# Lecture Notes: Reading a Minibinder Interface One Mutation at a Time

The target is a cytochrome from *Enterobacter kobei*; the sequence shown may be one domain of it.

Target sequence: MNFEEMISALTPHREEVSIKGFKFYARPMTVQEFGEFFYAGKSEKDRNDLMILNCIQNEAGEKVFTDIEQISKLYTTVRSQLAHAVTKASILSDESPDETEKN

Starting minibinder: NRFRRAGRLLAREGRRLVREAVGDPSSPLYREGMAVVDEFLRRVEAPEGPDRVALFDLVRDLVLSLAARGLRPAAVRLYRRAMREIERAAQ

Folding the sequences together gives this model.
């Protein structure tokens, strides 16, 4: 196993979501982002928007949204789907195959 | 409101999962976990009541707040249950 294979295996999987034919990719939040968004007293609305701003990417891994005001213009159903993808990537994807979770 | 009813069920489940995960009611973590669930329930009981999207937003906030406090296994189980219950309430 070479270094690049090791780094690839340690890179978290992204959750793909398709909305009206547009593809988005949600990376998991980091530990720092979890604390900053969900522990530090941010308002409920800002928390979801910060997840989307920071974690929603295009296929190449670039952030799709660059300004939180762009998030505030999304329809609530779209915003909810994107936030769901980030949540799924952040707390559900590490429950992949049982054998790989054990030491 | 079927989404308010689903929200109440999820709050009961959330409390059960916090009790299972922490066990000790005198623990700060137990109190913090219960406080997060209590805030969720308060929002579910708002006069307007949630629709499907609003309930999902409330659940997400609850689940991620539990996960941020180190209660990830409870948060995961609750989110999986919530996806089923919200879908059922939407039928």
């Amino acid at each position: 196993m070479n270094f690049e294979e090791m780094i690839s295996a340690l890179t978290p999987h992204r959750e793909e979501v398709s909305i009206k034919g547009f593809k988005f990719y949600a990376r998991p939040m980091t530990v720092q982002e979890f604390g900053e968004f969900f522990y530090a007293g941010k308002s409920e609305k800002d928390r979801n928007d910060l997840m989307i701003l920071n974690c929603i990417q295009n296929e190449a891994g670039e952030k799709v949204f660059t300004d939180i005001e762009q998030i505030s213009k999304l329809y609530t159903t779209v915003r909810s789907q994107l936030a769901h993808a980030v949540t799924k990537a952040s707390i559900l994807s590490d429950e992949s195959p049982d054998e790989t979770e054990k030491n | 409101n079927r989404f308010r009813r689903a929200g109440r069920l999820l709050a009961r489940e959330g409390r059960r999962l916090v009790r299972e995960a922490v066990g000790d009611p005198s623990s700060p973590l137990y109190r913090e976990g219960m406080a997060v669930v209590d805030e969720f329930l308060r929002r579910v009981e708002a006069p307007e009541g949630p629709d499907r999207v609003a309930l999902f937003d409330l659940v997400r906030d609850l689940v991620l707040s539990l996960a941020a406090r180190g209660l990830r296994p409870a948060a995961v189980r609750l989110y999986r249950r919530a996806m089923r219950e919200i879908e059922r309430a939407a039928q």

Every structure and every ranking below was computed, and nothing was measured at the bench.

## 1. G49D

The first baseline was the starting design. G49 sat in the loop before the binder's helix 3 and made no lasting contact with the target. The mutation put a negatively charged side chain there.

The candidate ranked worse, and the baseline stayed. D49 did not reach the target either. Elsewhere, the binder's F56 moved against the target's H84 and D57 hydrogen-bonded to S80, while V53 lost its contact with T76. These mixed shifts do not clearly explain the result.

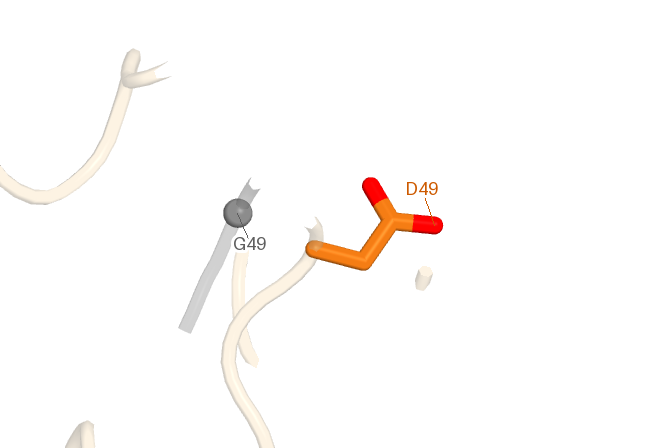
G49D, with the old side chain in gray and the new one in orange; no target residue (blue) is close enough to be drawn. Each close-up shows one of several predicted models, with close polar atoms joined by dashes; a bond that most other predictions lack is treated as absent in the text.

## 2. E32R/R60E

Two charges were reversed. E32, on helix 2, only grazed the target's Y39. R60, on helix 3, hydrogen-bonded to N48 and S80 and lay against A83 and T87.

The pair was predicted to bind worse, so the baseline was kept. R32 had no stable contact. E60 hydrogen-bonded to H84 and rested on H84 and T87, but it no longer reached N48, S80 or A83. Losing those contacts may have cost more than the new ones returned, though the two mutations were not separated.

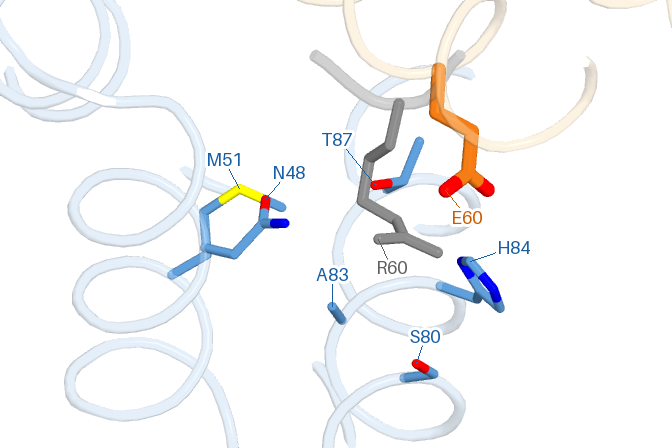
R60E, near the target's N48, M51, S80, A83, H84 and T87.

## 3. D57Y/V76L/Y79T

D57, on helix 3, lightly touched the target's R79 and S80. On helix 4, V76 lay against I91, L92 and E95, and Y79 hydrogen-bonded to H84 while covering H84, T87 and L92.

This candidate ranked far worse and was dropped. The prediction did not settle on a reliable placement, so no new contacts can be read. One likely contributor is Y79T: threonine is much smaller than tyrosine and has no ring to cover the same surface.

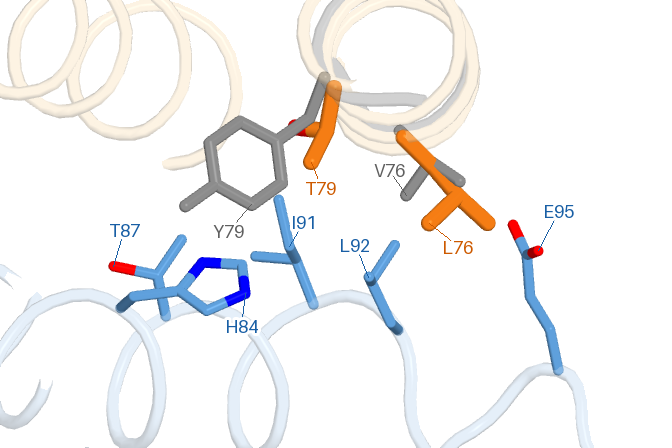
V76L and Y79T, laid onto the earlier design's pose, near the target's H84, T87, I91, L92 and E95.

## 4. D61K/R72Y

Both residues took part in charge pairs. D61, on helix 3, formed a salt bridge with the target's R47. R72, on helix 4, formed one with D94 and also lay against I91.

By the score, the candidate was far inferior, and the baseline did not change. Again there was no dependable pose to inspect. A plausible reason is that K61 would set a positive charge near the positive R47, where D61 had offered an opposite one.

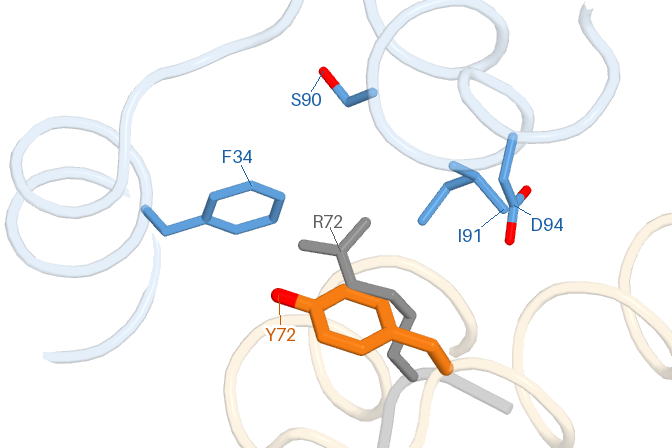
R72Y, near the target's F34, S90, I91 and D94.

## 5. G49D/F56S

The loop mutation from trial 1 returned with a partner. G49 still had no contact to lose, and F56, at the start of helix 3, only brushed the target's S80. Serine is far smaller than phenylalanine, and it is polar.

This pair ranked better and became the new baseline. S56 hydrogen-bonded to S80, D49 remained out of contact, and V53 lost T76. Since G49D alone had ranked worse, F56S probably made the difference in this pairing, perhaps by matching a polar side chain to a polar neighbor.

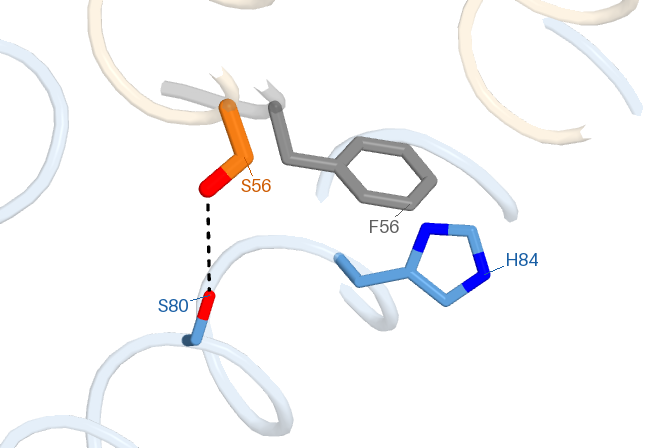
F56S, near the target's S80 and H84.

## 6. A67M

A67, on helix 3, faced the target's F34. Methionine offered a longer, flexible, nonpolar side chain at the same place.

The mutation was computed to be strongly unfavorable, and the baseline held. M67 touched both F34 and I91, and the binder's R60, V63 and Y79 also gained contacts. In exchange, S56 lost its hydrogen bond to S80, D57 its salt bridge with R79, and R69 its hydrogen bond to the backbone of F38. The bulkier side chain may have crowded this spot and disturbed the polar contacts around it.

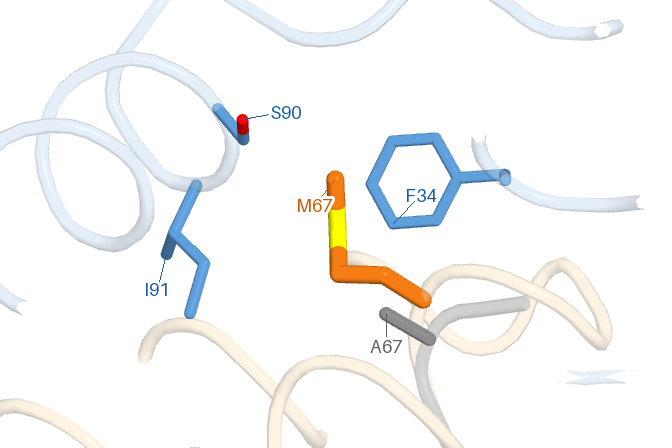
A67M, near the target's F34, S90 and I91.

## 7. S65V/M83H

S65, on helix 3, lightly touched the target's F38 and R47. M83, on helix 4, rested against H84.

The candidate was predicted to bind much worse and was not carried forward. Locally, both new residues looked well placed: V65 lay against F38, and H83 hydrogen-bonded to H84 while staying in contact with it. But S56 lost S80, L64 lost I91, and A67 lost F34. The local gains evidently did not make up for the changes elsewhere, and neither mutation can be blamed alone.

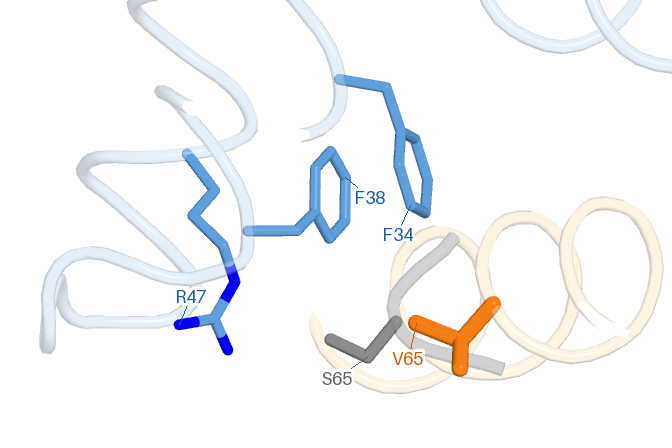
S65V, near the target's F34, F38 and R47.

## 8. L64A/V76L/R80F

L64, in the middle of helix 3, touched the target's M29, F34, F38, M51, T87 and I91. V76 lay against I91 and L92, and R80, also on helix 4, just reached L92.

This one ranked far worse, leaving the baseline in place. No trustworthy pose emerged. Alanine keeps little of leucine's side chain, so L64A probably left much of that broad contact unfilled; the other two mutations may have contributed.

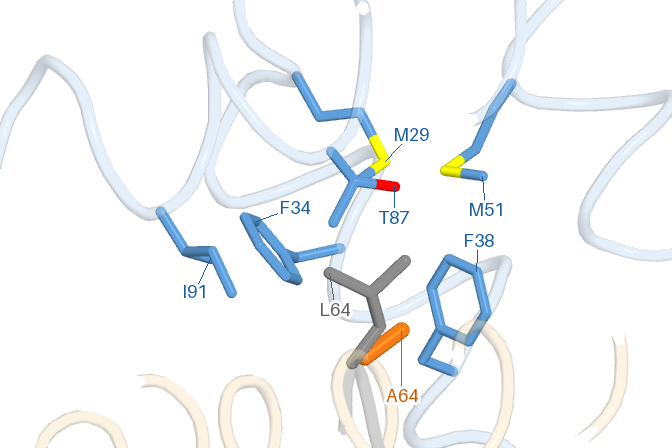
L64A, laid onto the earlier design's pose, near the target's M29, F34, F38, M51, T87 and I91.

## 9. R60F

Position 60 was tested again, this time alone. In the current baseline, R60 hydrogen-bonded to the target's N48 and lay against A83. Phenylalanine removed the charge and brought an aromatic ring.

The candidate was superior by the score and became the new baseline. F60 touched A83, H84 and T87. D57 gained a hydrogen bond to S80 and Y79 reached I91, while S56 lost S80 and L64 lost I91. The likely reason is that a large nonpolar ring covered this patch better than a charged chain.

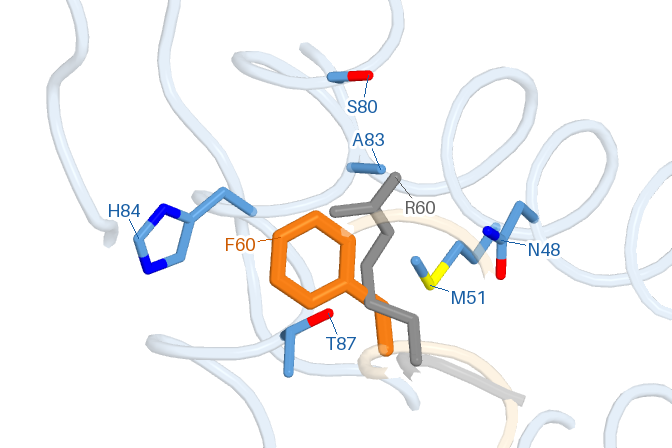
R60F, near the target's N48, M51, S80, A83, H84 and T87.

## 10. D49E/D51P/Y79I

D49 had no target contact, and D51, in the same loop, only skimmed T76. Y79 hydrogen-bonded to the target's H84 and lay against H84 and I91.

The trio ranked far worse, and the baseline stood. The whole pose shifted. E49 and P51 made no lasting contact, and I79 met only L92. Isoleucine's side chain cannot hydrogen-bond, so the loss of the link to H84 may have mattered, although the loop mutations could also have played a part.

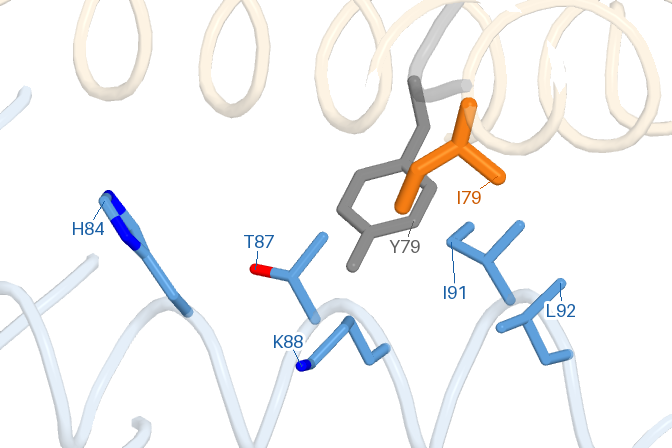
Y79I, near the target's H84, T87, K88, I91 and L92.

## 11. F60I/L64F/R69H

All three residues sit on helix 3. F60 touched the target's A83, H84 and T87; L64 touched M29, F34, F38, M51 and T87; R69 hydrogen-bonded to the backbone of F38 and lay against Y39.

The combination was computed to be highly unfavorable and was set aside. It gave no pose firm enough to describe. Phenylalanine is bulkier than leucine and may not have fitted at position 64, but the trial does not isolate that effect.

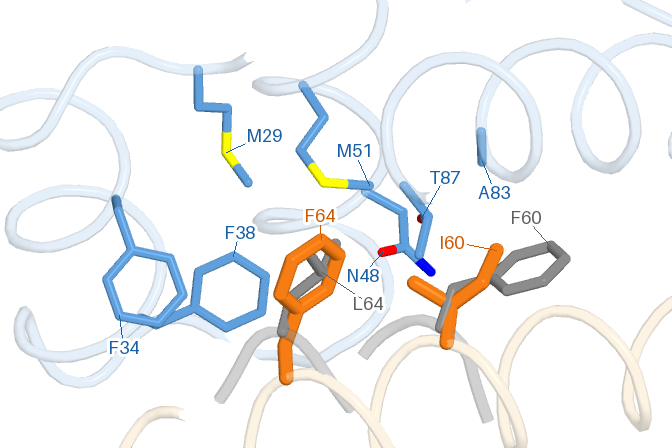
L64F and F60I, near the target's M29, F34, F38, N48, M51, A83 and T87.

## 12. R52Q/S65M/V76Q

R52, early in helix 3, hardly met the target's T76. S65 lightly touched F38 and R47, and V76 lay against I91 and L92.

The candidate was far inferior by the score, so the baseline remained. Q76 nevertheless hydrogen-bonded to D94 and to the backbone of I91, still touching I91, and M65 lay against F38. Q52 changed little. F60 lost A83, and the backbone of D57 lost its hydrogen bond to N48. The contacts do not account for so large a drop.

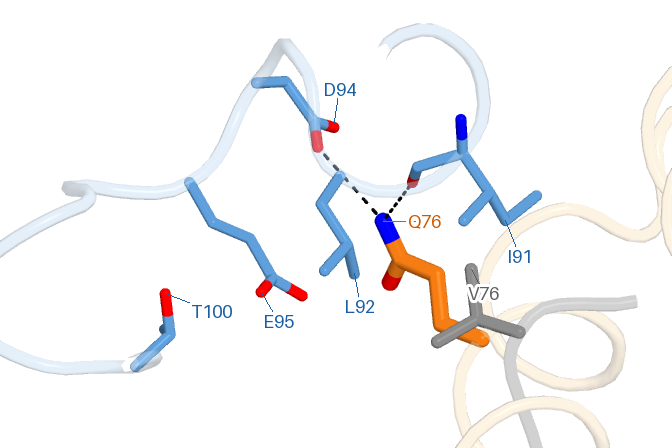
V76Q, near the target's I91, L92, D94, E95 and T100.

## 13. L58V/Y79Q/R80M

L58, on helix 3, had no lasting target contact. Y79 hydrogen-bonded to the target's H84 and covered H84 and I91, and R80 just reached L92 and T100.

It was predicted to bind far worse, and nothing was carried forward. The model again gave no reliable placement. Glutamine can hydrogen-bond but has no aromatic ring, so its poorer cover of this surface may have been part of the problem.

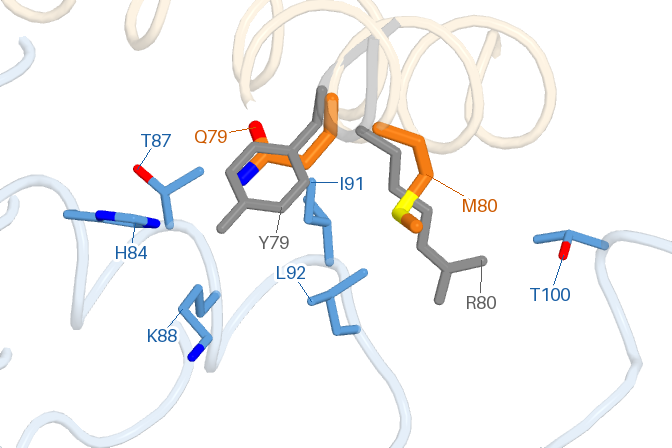
Y79Q and R80M, laid onto the earlier design's pose, near the target's H84, T87, K88, I91, L92 and T100.

## 14. D49G/L64N/R88E

D49G restored the original loop glycine. L64 touched the target's M29, F34, F38, M51 and T87, while R88, near the end of helix 4, touched nothing on the target.

The trio ranked better and became the new baseline. N64 kept M29, F34 and F38, lost M51, and hydrogen-bonded to T87. G49 and E88 made no contact. E32 now hydrogen-bonded to Y39 and lay against it, and V53 regained T76. Asparagine's polar group may suit T87, but the gain belongs to the trio, not to L64N alone.

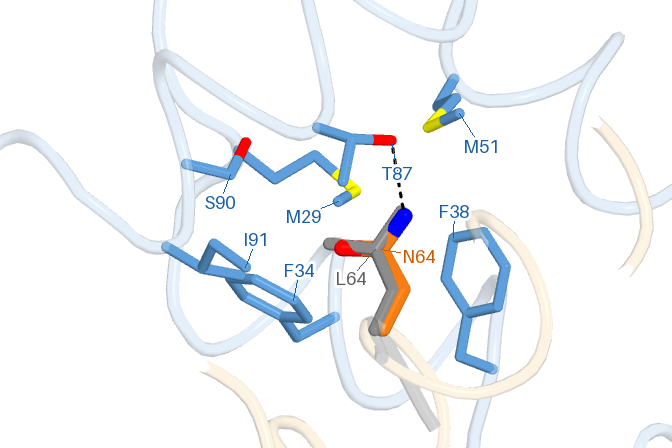
L64N, near the target's M29, F34, F38, M51, T87, S90 and I91.

## 15. V53S/F60N/N64L

V53 lay against the target's T76, and F60 against A83, H84 and T87. N64 touched M29, F34 and F38 and hydrogen-bonded to T87; here it went back to leucine.

The candidate ranked far worse, and the baseline was retained. N60 hydrogen-bonded to N48, H84 and T87, yet lost A83. L64 regained M51 but lost F34, S53 made only slight contact, and E32 lost Y39. At position 60, the added hydrogen bonds probably did not replace the nonpolar cover of the ring.

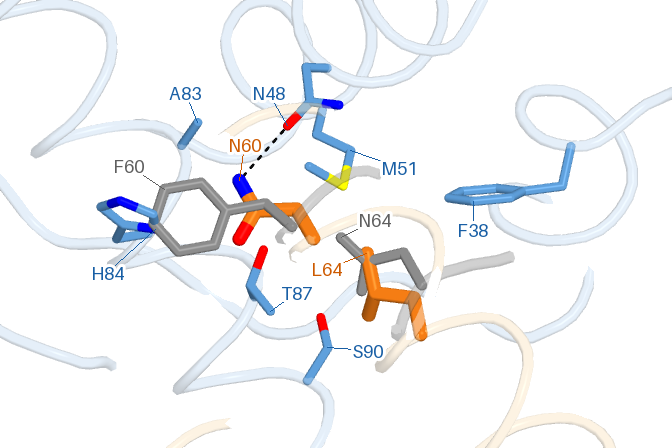
N64L and F60N, near the target's F38, N48, M51, A83, H84, T87 and S90.

## 16. F60M/R69K

F60 touched the target's A83, H84 and T87. R69 hydrogen-bonded to the backbone of F38 and lay against Y39.

This pair was inferior by the score and was not kept. M60 held H84 and T87 but not A83, and K69 made no lasting contact. E32 also lost Y39. Lysine keeps arginine's positive charge, so charge alone does not seem to be what made R69 useful.

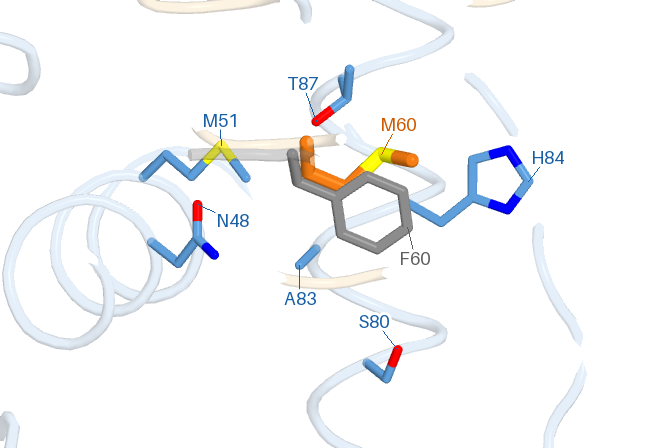
F60M, near the target's N48, M51, S80, A83, H84 and T87.

## 17. E32M/D57S/M83F

E32 hydrogen-bonded to the target's Y39 and lay against it. D57 formed a salt bridge with R79, hydrogen-bonded to S80, and used its backbone to hydrogen-bond to N48. M83 lightly touched H84.

The trio was computed to be far less favorable, and the baseline survived. F83 lay against H84, but M32 only skimmed Y39, and S57 merely grazed E44 and N48. Serine has no charge to pair with R79, a probable part of the loss.

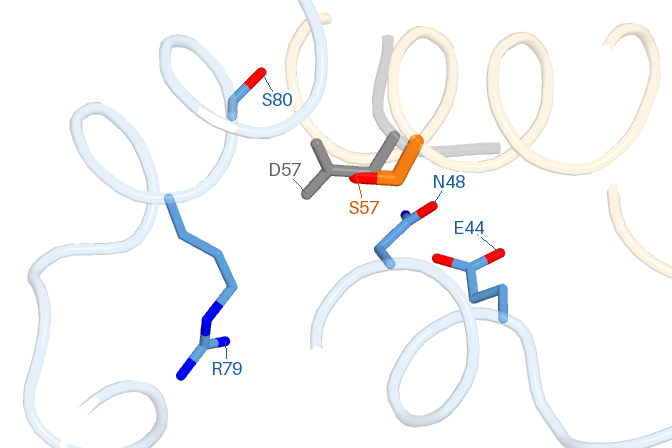
D57S, near the target's E44, N48, R79 and S80.

## 18. D61G

This last mutation was made alone. D61 formed a salt bridge with the target's R47, and glycine has no side chain to replace it.

The candidate ranked worse, and the baseline stayed. G61 made only slight contact with F38 and N48. S65 picked up a hydrogen bond to R47, but E32 and D57 lost some of their packing. The missing negative charge opposite R47 is the likeliest reason.

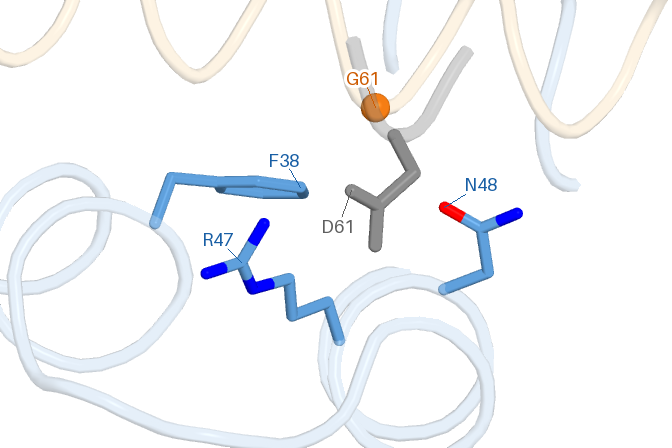
D61G, near the target's F38, R47 and N48.

The overall best was therefore the candidate from trial 14. It ranked far better than the starting design and differs from it by F56S/R60F/L64N/R88E.

Final design: NRFRRAGRLLAREGRRLVREAVGDPSSPLYREGMAVVDEFLRRVEAPEGPDRVALSDLVFDLVNSLAARGLRPAAVRLYRRAMREIEEAAQ

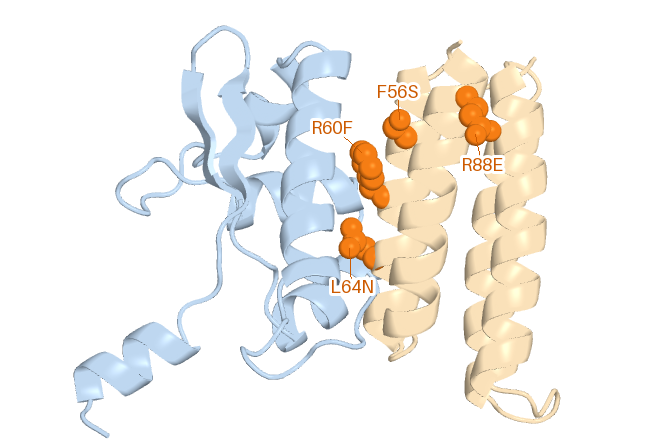
The whole final complex, with the target in pale blue, the binder in pale orange, and the side chains that differ from the start as orange spheres.

## What this target wants from a binder

The modelled interface rests mainly on the binder's helices 3 and 4. At position 60, the predictions favor a large aromatic side chain against the target's A83, H84 and T87. Phenylalanine beat arginine in a direct test, while glutamate, isoleucine, asparagine and methionine appeared only in combinations that ranked worse.

Position 64 faces M29, F34, F38 and T87. Asparagine did well there as part of a trio; alanine and phenylalanine were in losing groups, so a mid-sized side chain that can also hydrogen-bond is a reasonable but unproven choice. Position 67 favors small alanine beside F34, since methionine alone ranked far worse.

Opposite R47, position 61 favors a negative charge: its removal alone ranked worse. Aspartate at 57, near R79 and S80, arginine at 69, near F38 and Y39, and tyrosine at 79, near H84 and I91, also look worth keeping, although their replacements were never tested alone.

What to avoid, on these predictions, is extra bulk at 67, loss of negative charge at 61, and judging a mutation by its new contacts alone. Several candidates gained hydrogen bonds or packing and still ranked far worse.